# Editing a minibinder against orotidine 5'-phosphate decarboxylase

The target was orotidine 5'-phosphate decarboxylase from Escherichia coli.

Target sequence: MTLTASSSSRAVTNSPVVVALDYHNRDDALAFVDKIDPRDCRLKVGKEMFTLFGPQFVRELQQRGFDIFLDLKFHDIPNTAAHAVAAAADLGVWMVNVHASGGARMMTAAREALVPFGKDAPLLIAVTVLTSMEASDLVDLGMTLSPADYAERLAALTQKCGLDGVVCSAQEAVRFKQVFGQEFKLVTPGIRPQGSEAGDQRRIMTPEQALSAGVDYMVIGRPVTQSVDPAQTLKAINASLQRSA

Starting binder: GDEEMDAMWARMTAAEQDELLGRLVRRLFMPEADGGGPLSAAERIRLWEIIERLDRALTKAQREEAEAAQ

Predicted starting complex, target first:
């Protein structure tokens, strides 16, 4: 019997932290990543960075031990969305997302495309309403629902289609856990540690508050990536979450 | 060009269109799988544009088919 460490998921983390990478230079991104420990967080790669650096960049991050949230927000006809999530699954990513507003047929096709991957399938998450949208934006699109009501309707459709969860605000998390149950995953952007309160405060919570609200995964960007000591910042965040649990 | 692509698209069956979109999407994520080399950023941008253009054409055709069935 050959004992090899060839398992695809070598870096196991219990941390809910997903660090959002936002770089226009490949070497700068890797220099940052080399400062942090894959046991302390997962990483998010969005459409801009995927377009600039391609799937090989994702593989380099995975080779360093990180689970990857490939945040491309597919919004296509059902067959195209199915092809896209299957291709992302072949790349070995941890999480992939679609727009819930693409509808039930698209979301169902995406979920079905992952069935052959079994336990190796990424988590499939839907984006509901972008945090930048106001009620007037929805009226311009012919909607009569408030952003909150529309987000909840889309989350309900997402669960009905069998997806793993949604991207939502921390303010929505308590309600969504009550309505959709504890197994429906909530992924929340815009989380900032205490003492880093800058910029827009709408829908902003600390990691501890997000955890208390029921958030399963929290996306944290510049407070970690622009920290003087990102490794220590991550360890401090994770320590605080462990005591608040 | 884009006009030639639209003409080629219009001549394809639905099964051929689906297979083409699947290959294009897969090339975006797995460029080496069919013996090709890695894509440049410019090639990924162009490929993404092609995928989105064809997806929009299929969305439009589906909407027109649904309207005609009323």
């Amino acid at each position: 019997m050959t004992l090899t460490a060839s398992s695809s998921s070598r870096a196991v983390t219990n941390s809910p932290v997903v660090v959002a990478l936002d770089y226009h230079n490949r070497d700068d991104a890797l220099a940052f990543v080399d400062k942090i420990d894959p046991r302390d967080c997962r990483l998010k790669v969005g459409k801009e960075m995927f377009t600039l650096f391609g799937p090989q960049f994702v593989r380099e991050l995975q080779q360093r031990g990180f689970d990857i949230f490939l945040d491309l927000k597919f919004h296509d006809i059902p067959n195209t969305a199915a092809h896209a999530v299957a291709a992302a699954a072949d790349l070995g990513v941890w999480m992939v997302n679609v727009h819930a507003s693409g509808g039930a047929r698209m979301m169902t096709a995406a979920r079905e495309a992952l069935v052959p991957f079994g336990k190796d399938a990424p988590l499939l998450i839907a984006v509901t309403v972008l945090t930048s949208m106001e009620a007037s934006d929805l009226v311009d699109l012919g909607m009569t629902l408030s952003p909150a009501d529309y987000a909840e309707r889309l989350a309900a459709l997402t669960q009905k289609c069998g997806l793993d969860g949604v991207v939502c605000s921390a303010q929505e998390a308590v309600r969504f856990k009550q309505v959709f149950g504890q197994e429906f995953k909530l992924v929340t952007p815009g989380i900032r540690p205490q003492g880093s309160e800058a910029g827009d405060q709408r829908r902003i919570m600390t990691p501890e508050q997000a955890l208390s609200a029921g958030v399963d995964y929290m996306v944290i960007g510049r407070p970690v990536t622009q920290s003087v000591d990102p490794a220590q910042t991550l360890k401090a965040i994770n320590a605080s979450l462990q005591r608040s649990a | 060009g884009d006009e030639e692509m639209d003409a080629m698209w219009a001549r394809m069956t639905a099964a051929e269109q689906d297979e083409l979109l699947g290959r294009l999407v897969r090339r975006l994520f797995m460029p080496e799988a069919d013996g090709g080399g890695p894509l440049s950023a410019a090639e990924r941008i162009r490929l993404w544009e092609i995928i989105e253009r064809l997806d929009r054409a299929l969305t439009k055709a589906q909407r027109e088919e649904a309207e005609a069935a009323q």

All structures and binding outcomes here were predicted, and none was measured by experiment.

## Mutant 1: Pro31 and Glu32

With serine in place of Pro31 and tyrosine in place of Glu32, the binder was far less likely to bind, by the model. In the starting design, which remained the parent, these loop residues had touched target Pro55 and hydrogen-bonded to target Gln56, respectively. The mutant could not be placed reliably. Losing the rigid proline may have loosened the loop, but neither edit was tested alone.

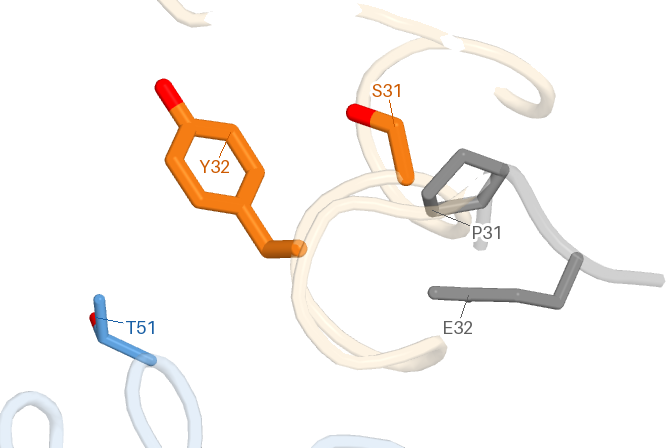
Serine in place of Pro31 and tyrosine in place of Glu32 near target Thr51, with the old binder overlaid on the new pose (old side chains gray, new orange, target blue). Only one of the repeated predictions is pictured each time, with dashes for its possible hydrogen bonds; the text goes by what most predictions agree on, which may be fewer bonds.

## Mutant 2: Glu49

Arginine in place of Glu49 left predicted affinity about the same, and the parent was kept. Neither side chain made a lasting contact with the target from this site in helix 3, which may explain why charge reversal mattered little.

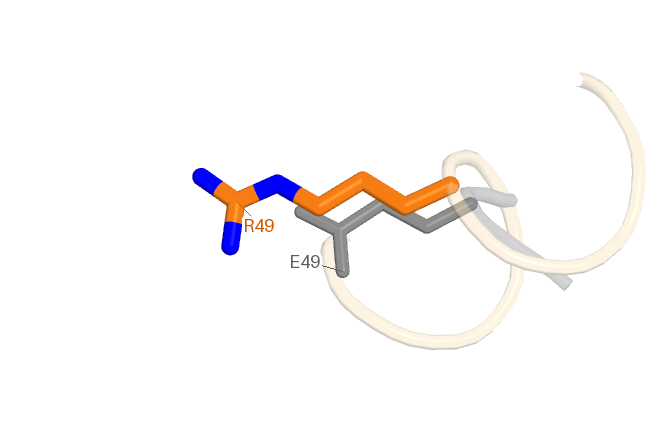
Arginine in place of Glu49, with no target residue near enough to draw.

## Mutant 3: Ala41

Leucine in place of Ala41 came out level in the prediction and was not adopted. Both residues rested against target Leu52 from helix 3, so the larger hydrophobic group apparently fitted without adding much.

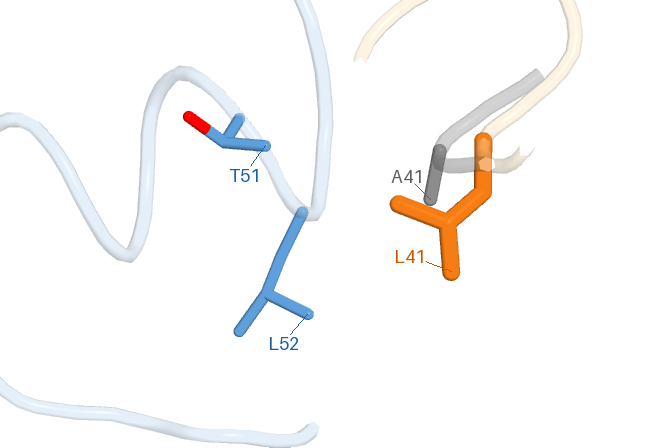
Leucine in place of Ala41, beside target Thr51 and Leu52.

## Mutant 4: Ala41

Arginine in place of Ala41 made a far poorer predicted binder and was discarded. Alanine had sat against target Leu52, whereas the mutant had no dependable binding arrangement. A long, flexible side chain may have been hard to accommodate there.

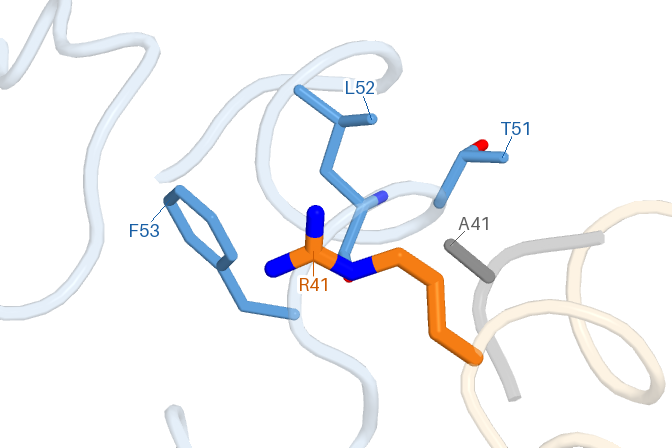
Arginine in place of Ala41, with target Thr51, Leu52 and Phe53.

## Mutant 5: Leu21

With tyrosine in place of Leu21, predicted affinity decreased sharply, and the parent stood. The leucine, in helix 2, had only grazed target Thr80 and His83, yet the mutant's position on the target became uncertain. Perhaps the aromatic ring needed more room than the site offered.

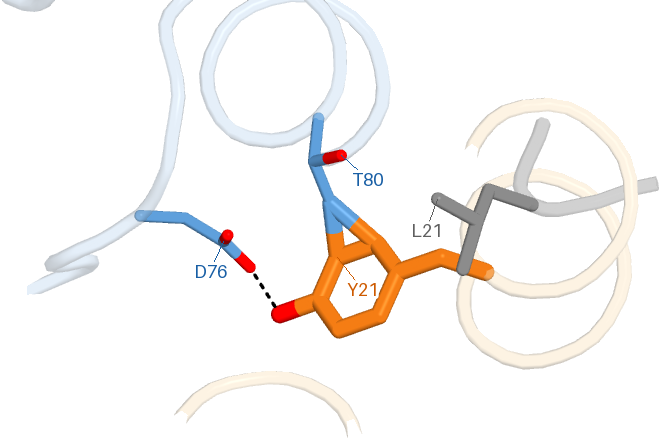
Tyrosine in place of Leu21, with target Asp76 and Thr80.

## Mutant 6: Ala41

Methionine in place of Ala41 ranked far worse and was dropped. The model again found no convincing complex. Since methionine is neutral, charge alone could not explain the results beside target Leu52. Reach seemed a likelier cause, as methionine and arginine both extend farther than the tolerated leucine.

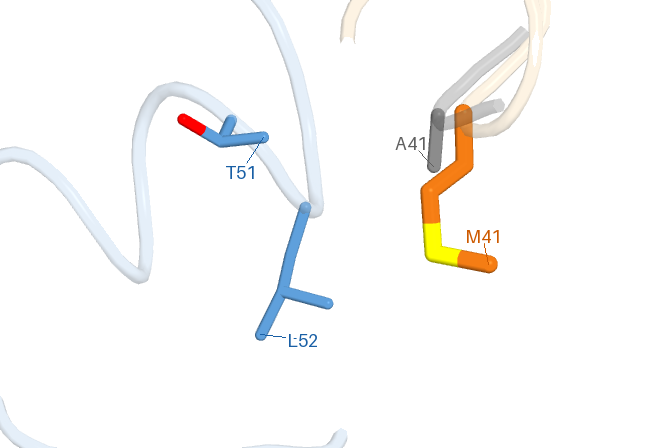
Methionine in place of Ala41, beside target Thr51 and Leu52.

## Mutant 7: Met30

Lysine in place of Met30 ranked about even with the parent and was not retained. The loop methionine had lain against target Asp90 and Leu91. Lysine formed a salt bridge with that aspartate but also approached the positive target Arg59, so attraction and repulsion may have cancelled.

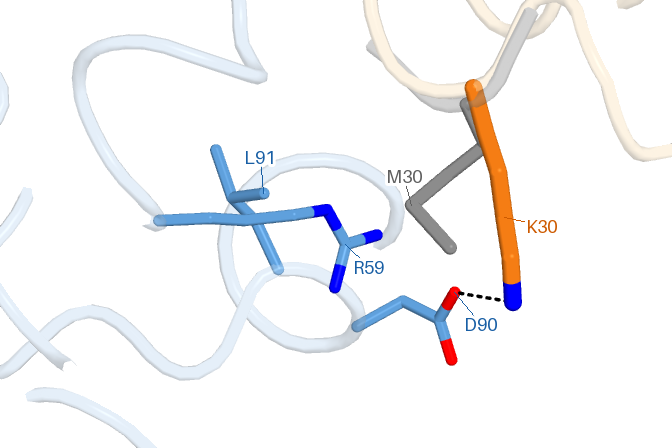
Lysine in place of Met30, among target Arg59, Asp90 and Leu91.

## Mutant 8: Gln17

With leucine in place of Gln17, predicted affinity increased greatly, and this mutant became the parent. Neither residue, in helix 2, touched the target consistently, so direct contacts did not explain the gain.

One turn along, however, binder Leu21 now packed against target Asn79 and His83. Leucine favors helices and may have steadied this segment. Farther away, binder Glu32 gained a salt bridge to target Arg59, while binder Glu52 lost one to target Lys47.

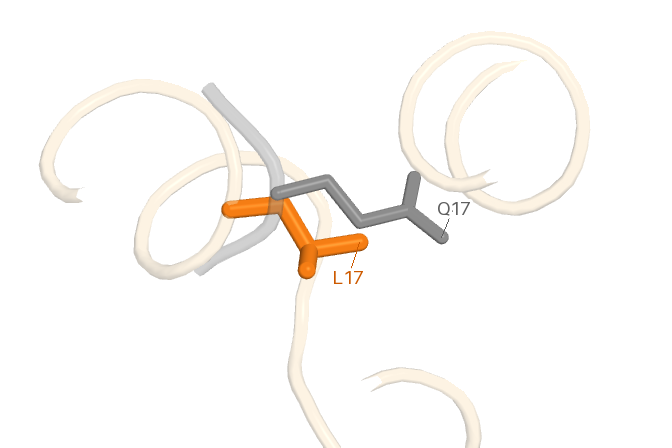
Leucine in place of Gln17, with no target residue close enough to show.

## Mutant 9: Met30

Asparagine in place of Met30 was about as likely to bind, by the model, so the parent stayed. Packing against target Asp90 and Leu91 gave way to a faint contact with target Arg59, and binder Arg26 lost its salt bridge to target Asp90. These contacts seemed dispensable.

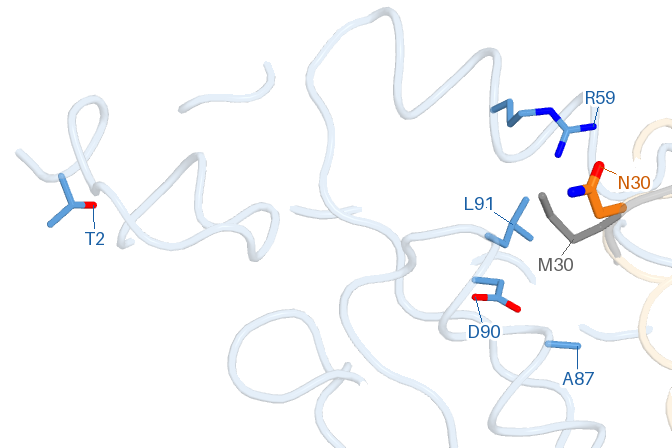
Asparagine in place of Met30, with target Thr2, Arg59, Ala87, Asp90 and Leu91.

## Mutant 10: Glu16

Glutamine in place of Glu16 made no clear difference to the prediction and was set aside. This helix 2 position had no stable partner on the target before or after, suggesting that its charge contributed little.

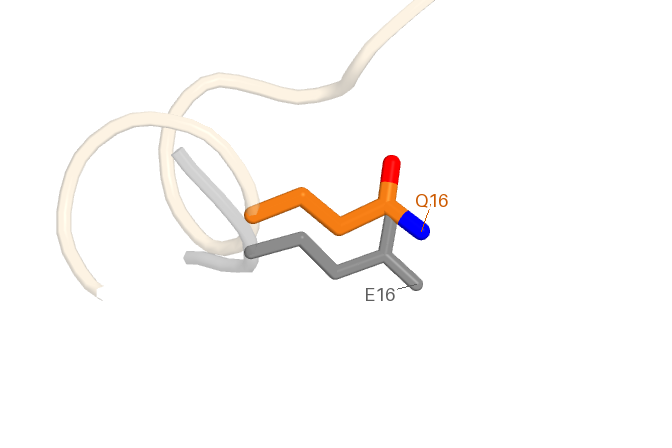
Glutamine in place of Glu16, with no target residue within drawing range.

## Mutant 11: Pro38

Tyrosine in place of Pro38 came out slightly ahead in the prediction and was carried forward. The loop proline had only brushed target Gln56, whereas tyrosine lay against both target Pro55 and Gln56. Its broad ring probably covered this patch better. The gain may have been limited because binder Pro31 lost contact with target Pro55, and binder Glu32 lost its salt bridge to target Arg59.

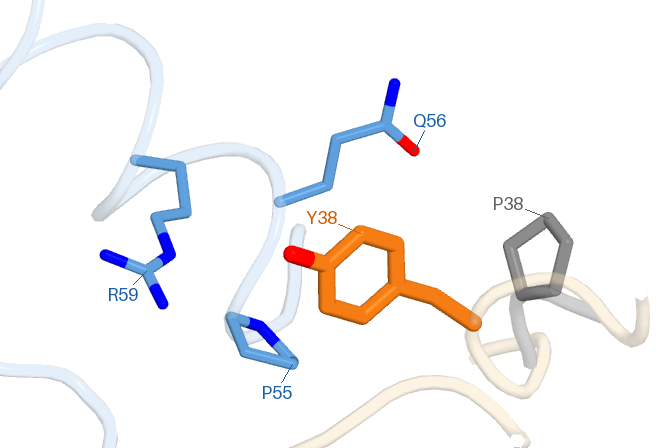
Tyrosine in place of Pro38, beside target Pro55, Gln56 and Arg59.

## Mutant 12: Ser40 and Thr59

Threonine in place of Ser40, together with glutamate in place of Thr59, gave a slightly better predicted binder, which became the parent. Loop position 40 had no persistent target contact in either form. In helix 3, Thr59 had scarcely reached target Ile77, but glutamate packed against it, plausibly through its methylene groups. The effects of the two edits could not be separated.

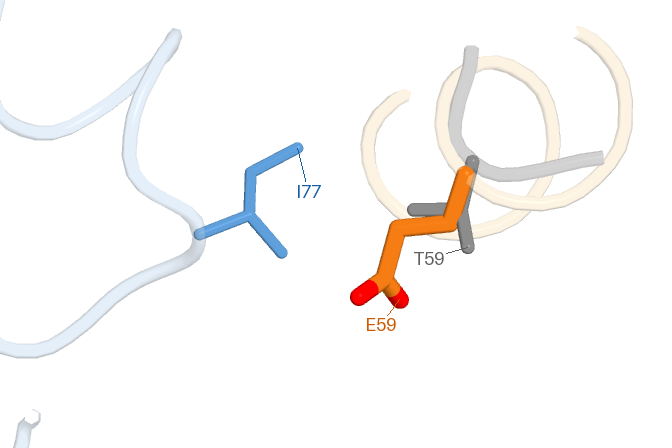
Glutamate in place of Thr59, beside target Ile77.

## Mutant 13: Tyr38

Proline in place of Tyr38, a reversal, ranked about the same, and the parent kept its tyrosine. The ring had contacted target Pro55 and Gln56, and in this parent the tyrosine also hydrogen-bonded to target Arg59. Proline retained only the glutamine contact, but binder Pro31 returned to target Pro55, and binder Met30 to target Asp90 and Leu91. These may have compensated, and tyrosine's advantage appeared small or dependent on context.

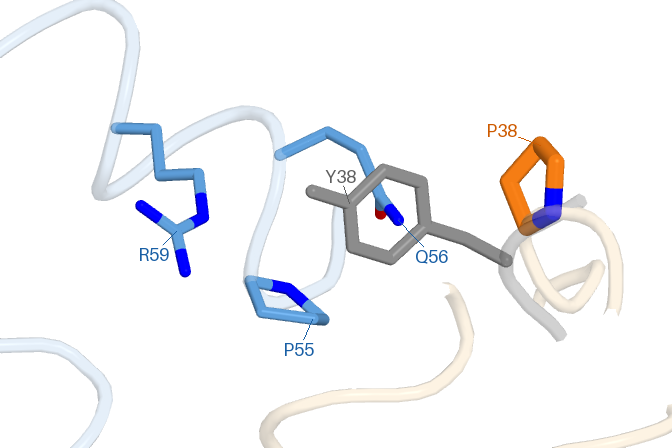
Proline in place of Tyr38, with target Pro55, Gln56 and Arg59.

## Mutant 14: Ile45

Glutamate in place of Ile45 came out behind in the prediction and was rejected. Both side chains touched target Thr51 from helix 3, but neighboring binder Arg44 lost its hydrogen bond to the backbone of target Phe50, and binder Glu59 left target Ile77. Partly burying a charge where isoleucine had been was a plausible cost.

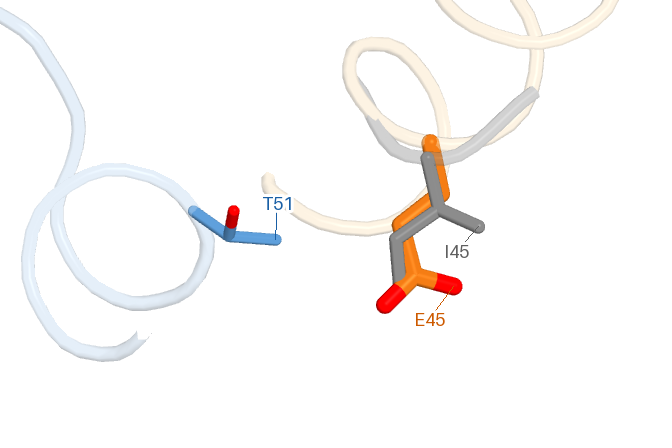
Glutamate in place of Ile45, beside target Thr51.

## The final design and the target's preferences

Mutant 12 was the best design and ranked far better than the start. It carried leucine in place of Gln17, tyrosine in place of Pro38, threonine in place of Ser40 and glutamate in place of Thr59.

Final binder: GDEEMDAMWARMTAAELDELLGRLVRRLFMPEADGGGYLTAAERIRLWEIIERLDRALEKAQREEAEAAQ

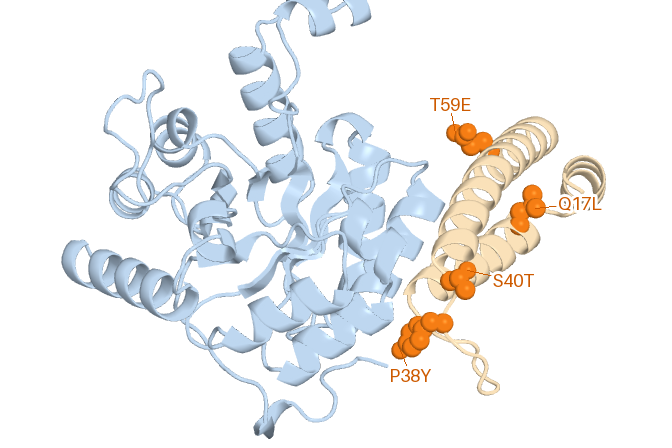
The final complex, with the target pale blue, the binder pale orange and side chains that differ from the start as orange spheres.

The predictions favored a confidently modelled interface built mainly on two binder helices. In helix 2, aromatic Phe29 sat among target Phe50, Leu70, Leu72, Phe74, Ala87 and Ala88. The binder's aliphatic Leu21 and Val25 lay along the target helix around His83. Binder Asp18 hydrogen-bonded to target Asn79 and His83, and binder Arg26 paired with target Asp90.

In helix 3, binder Arg44 hydrogen-bonded to the backbone of target Phe50, Thr51 and Leu52, while binder Asp55, Leu58, Glu59 and Gln62 met the patch formed by target Ile77, Asn79 and Thr80. Most of these binder positions, including Phe29 and Arg44, were never edited, so their importance was inferred from contacts alone.

Among the edits, the predictions most strongly favored leucine at binder position 17, outside the direct interface. Tyrosine at 38 and the pairing of Thr40 with Glu59 were only slight preferences, and positions 16, 30 and 49 tolerated the replacements tried. The model preferred leucine to tyrosine at 21, alanine or leucine to longer side chains at 41, and hydrophobic isoleucine to charged glutamate at 45. It also strongly disfavored replacing Pro31 and Glu32 together with serine and tyrosine.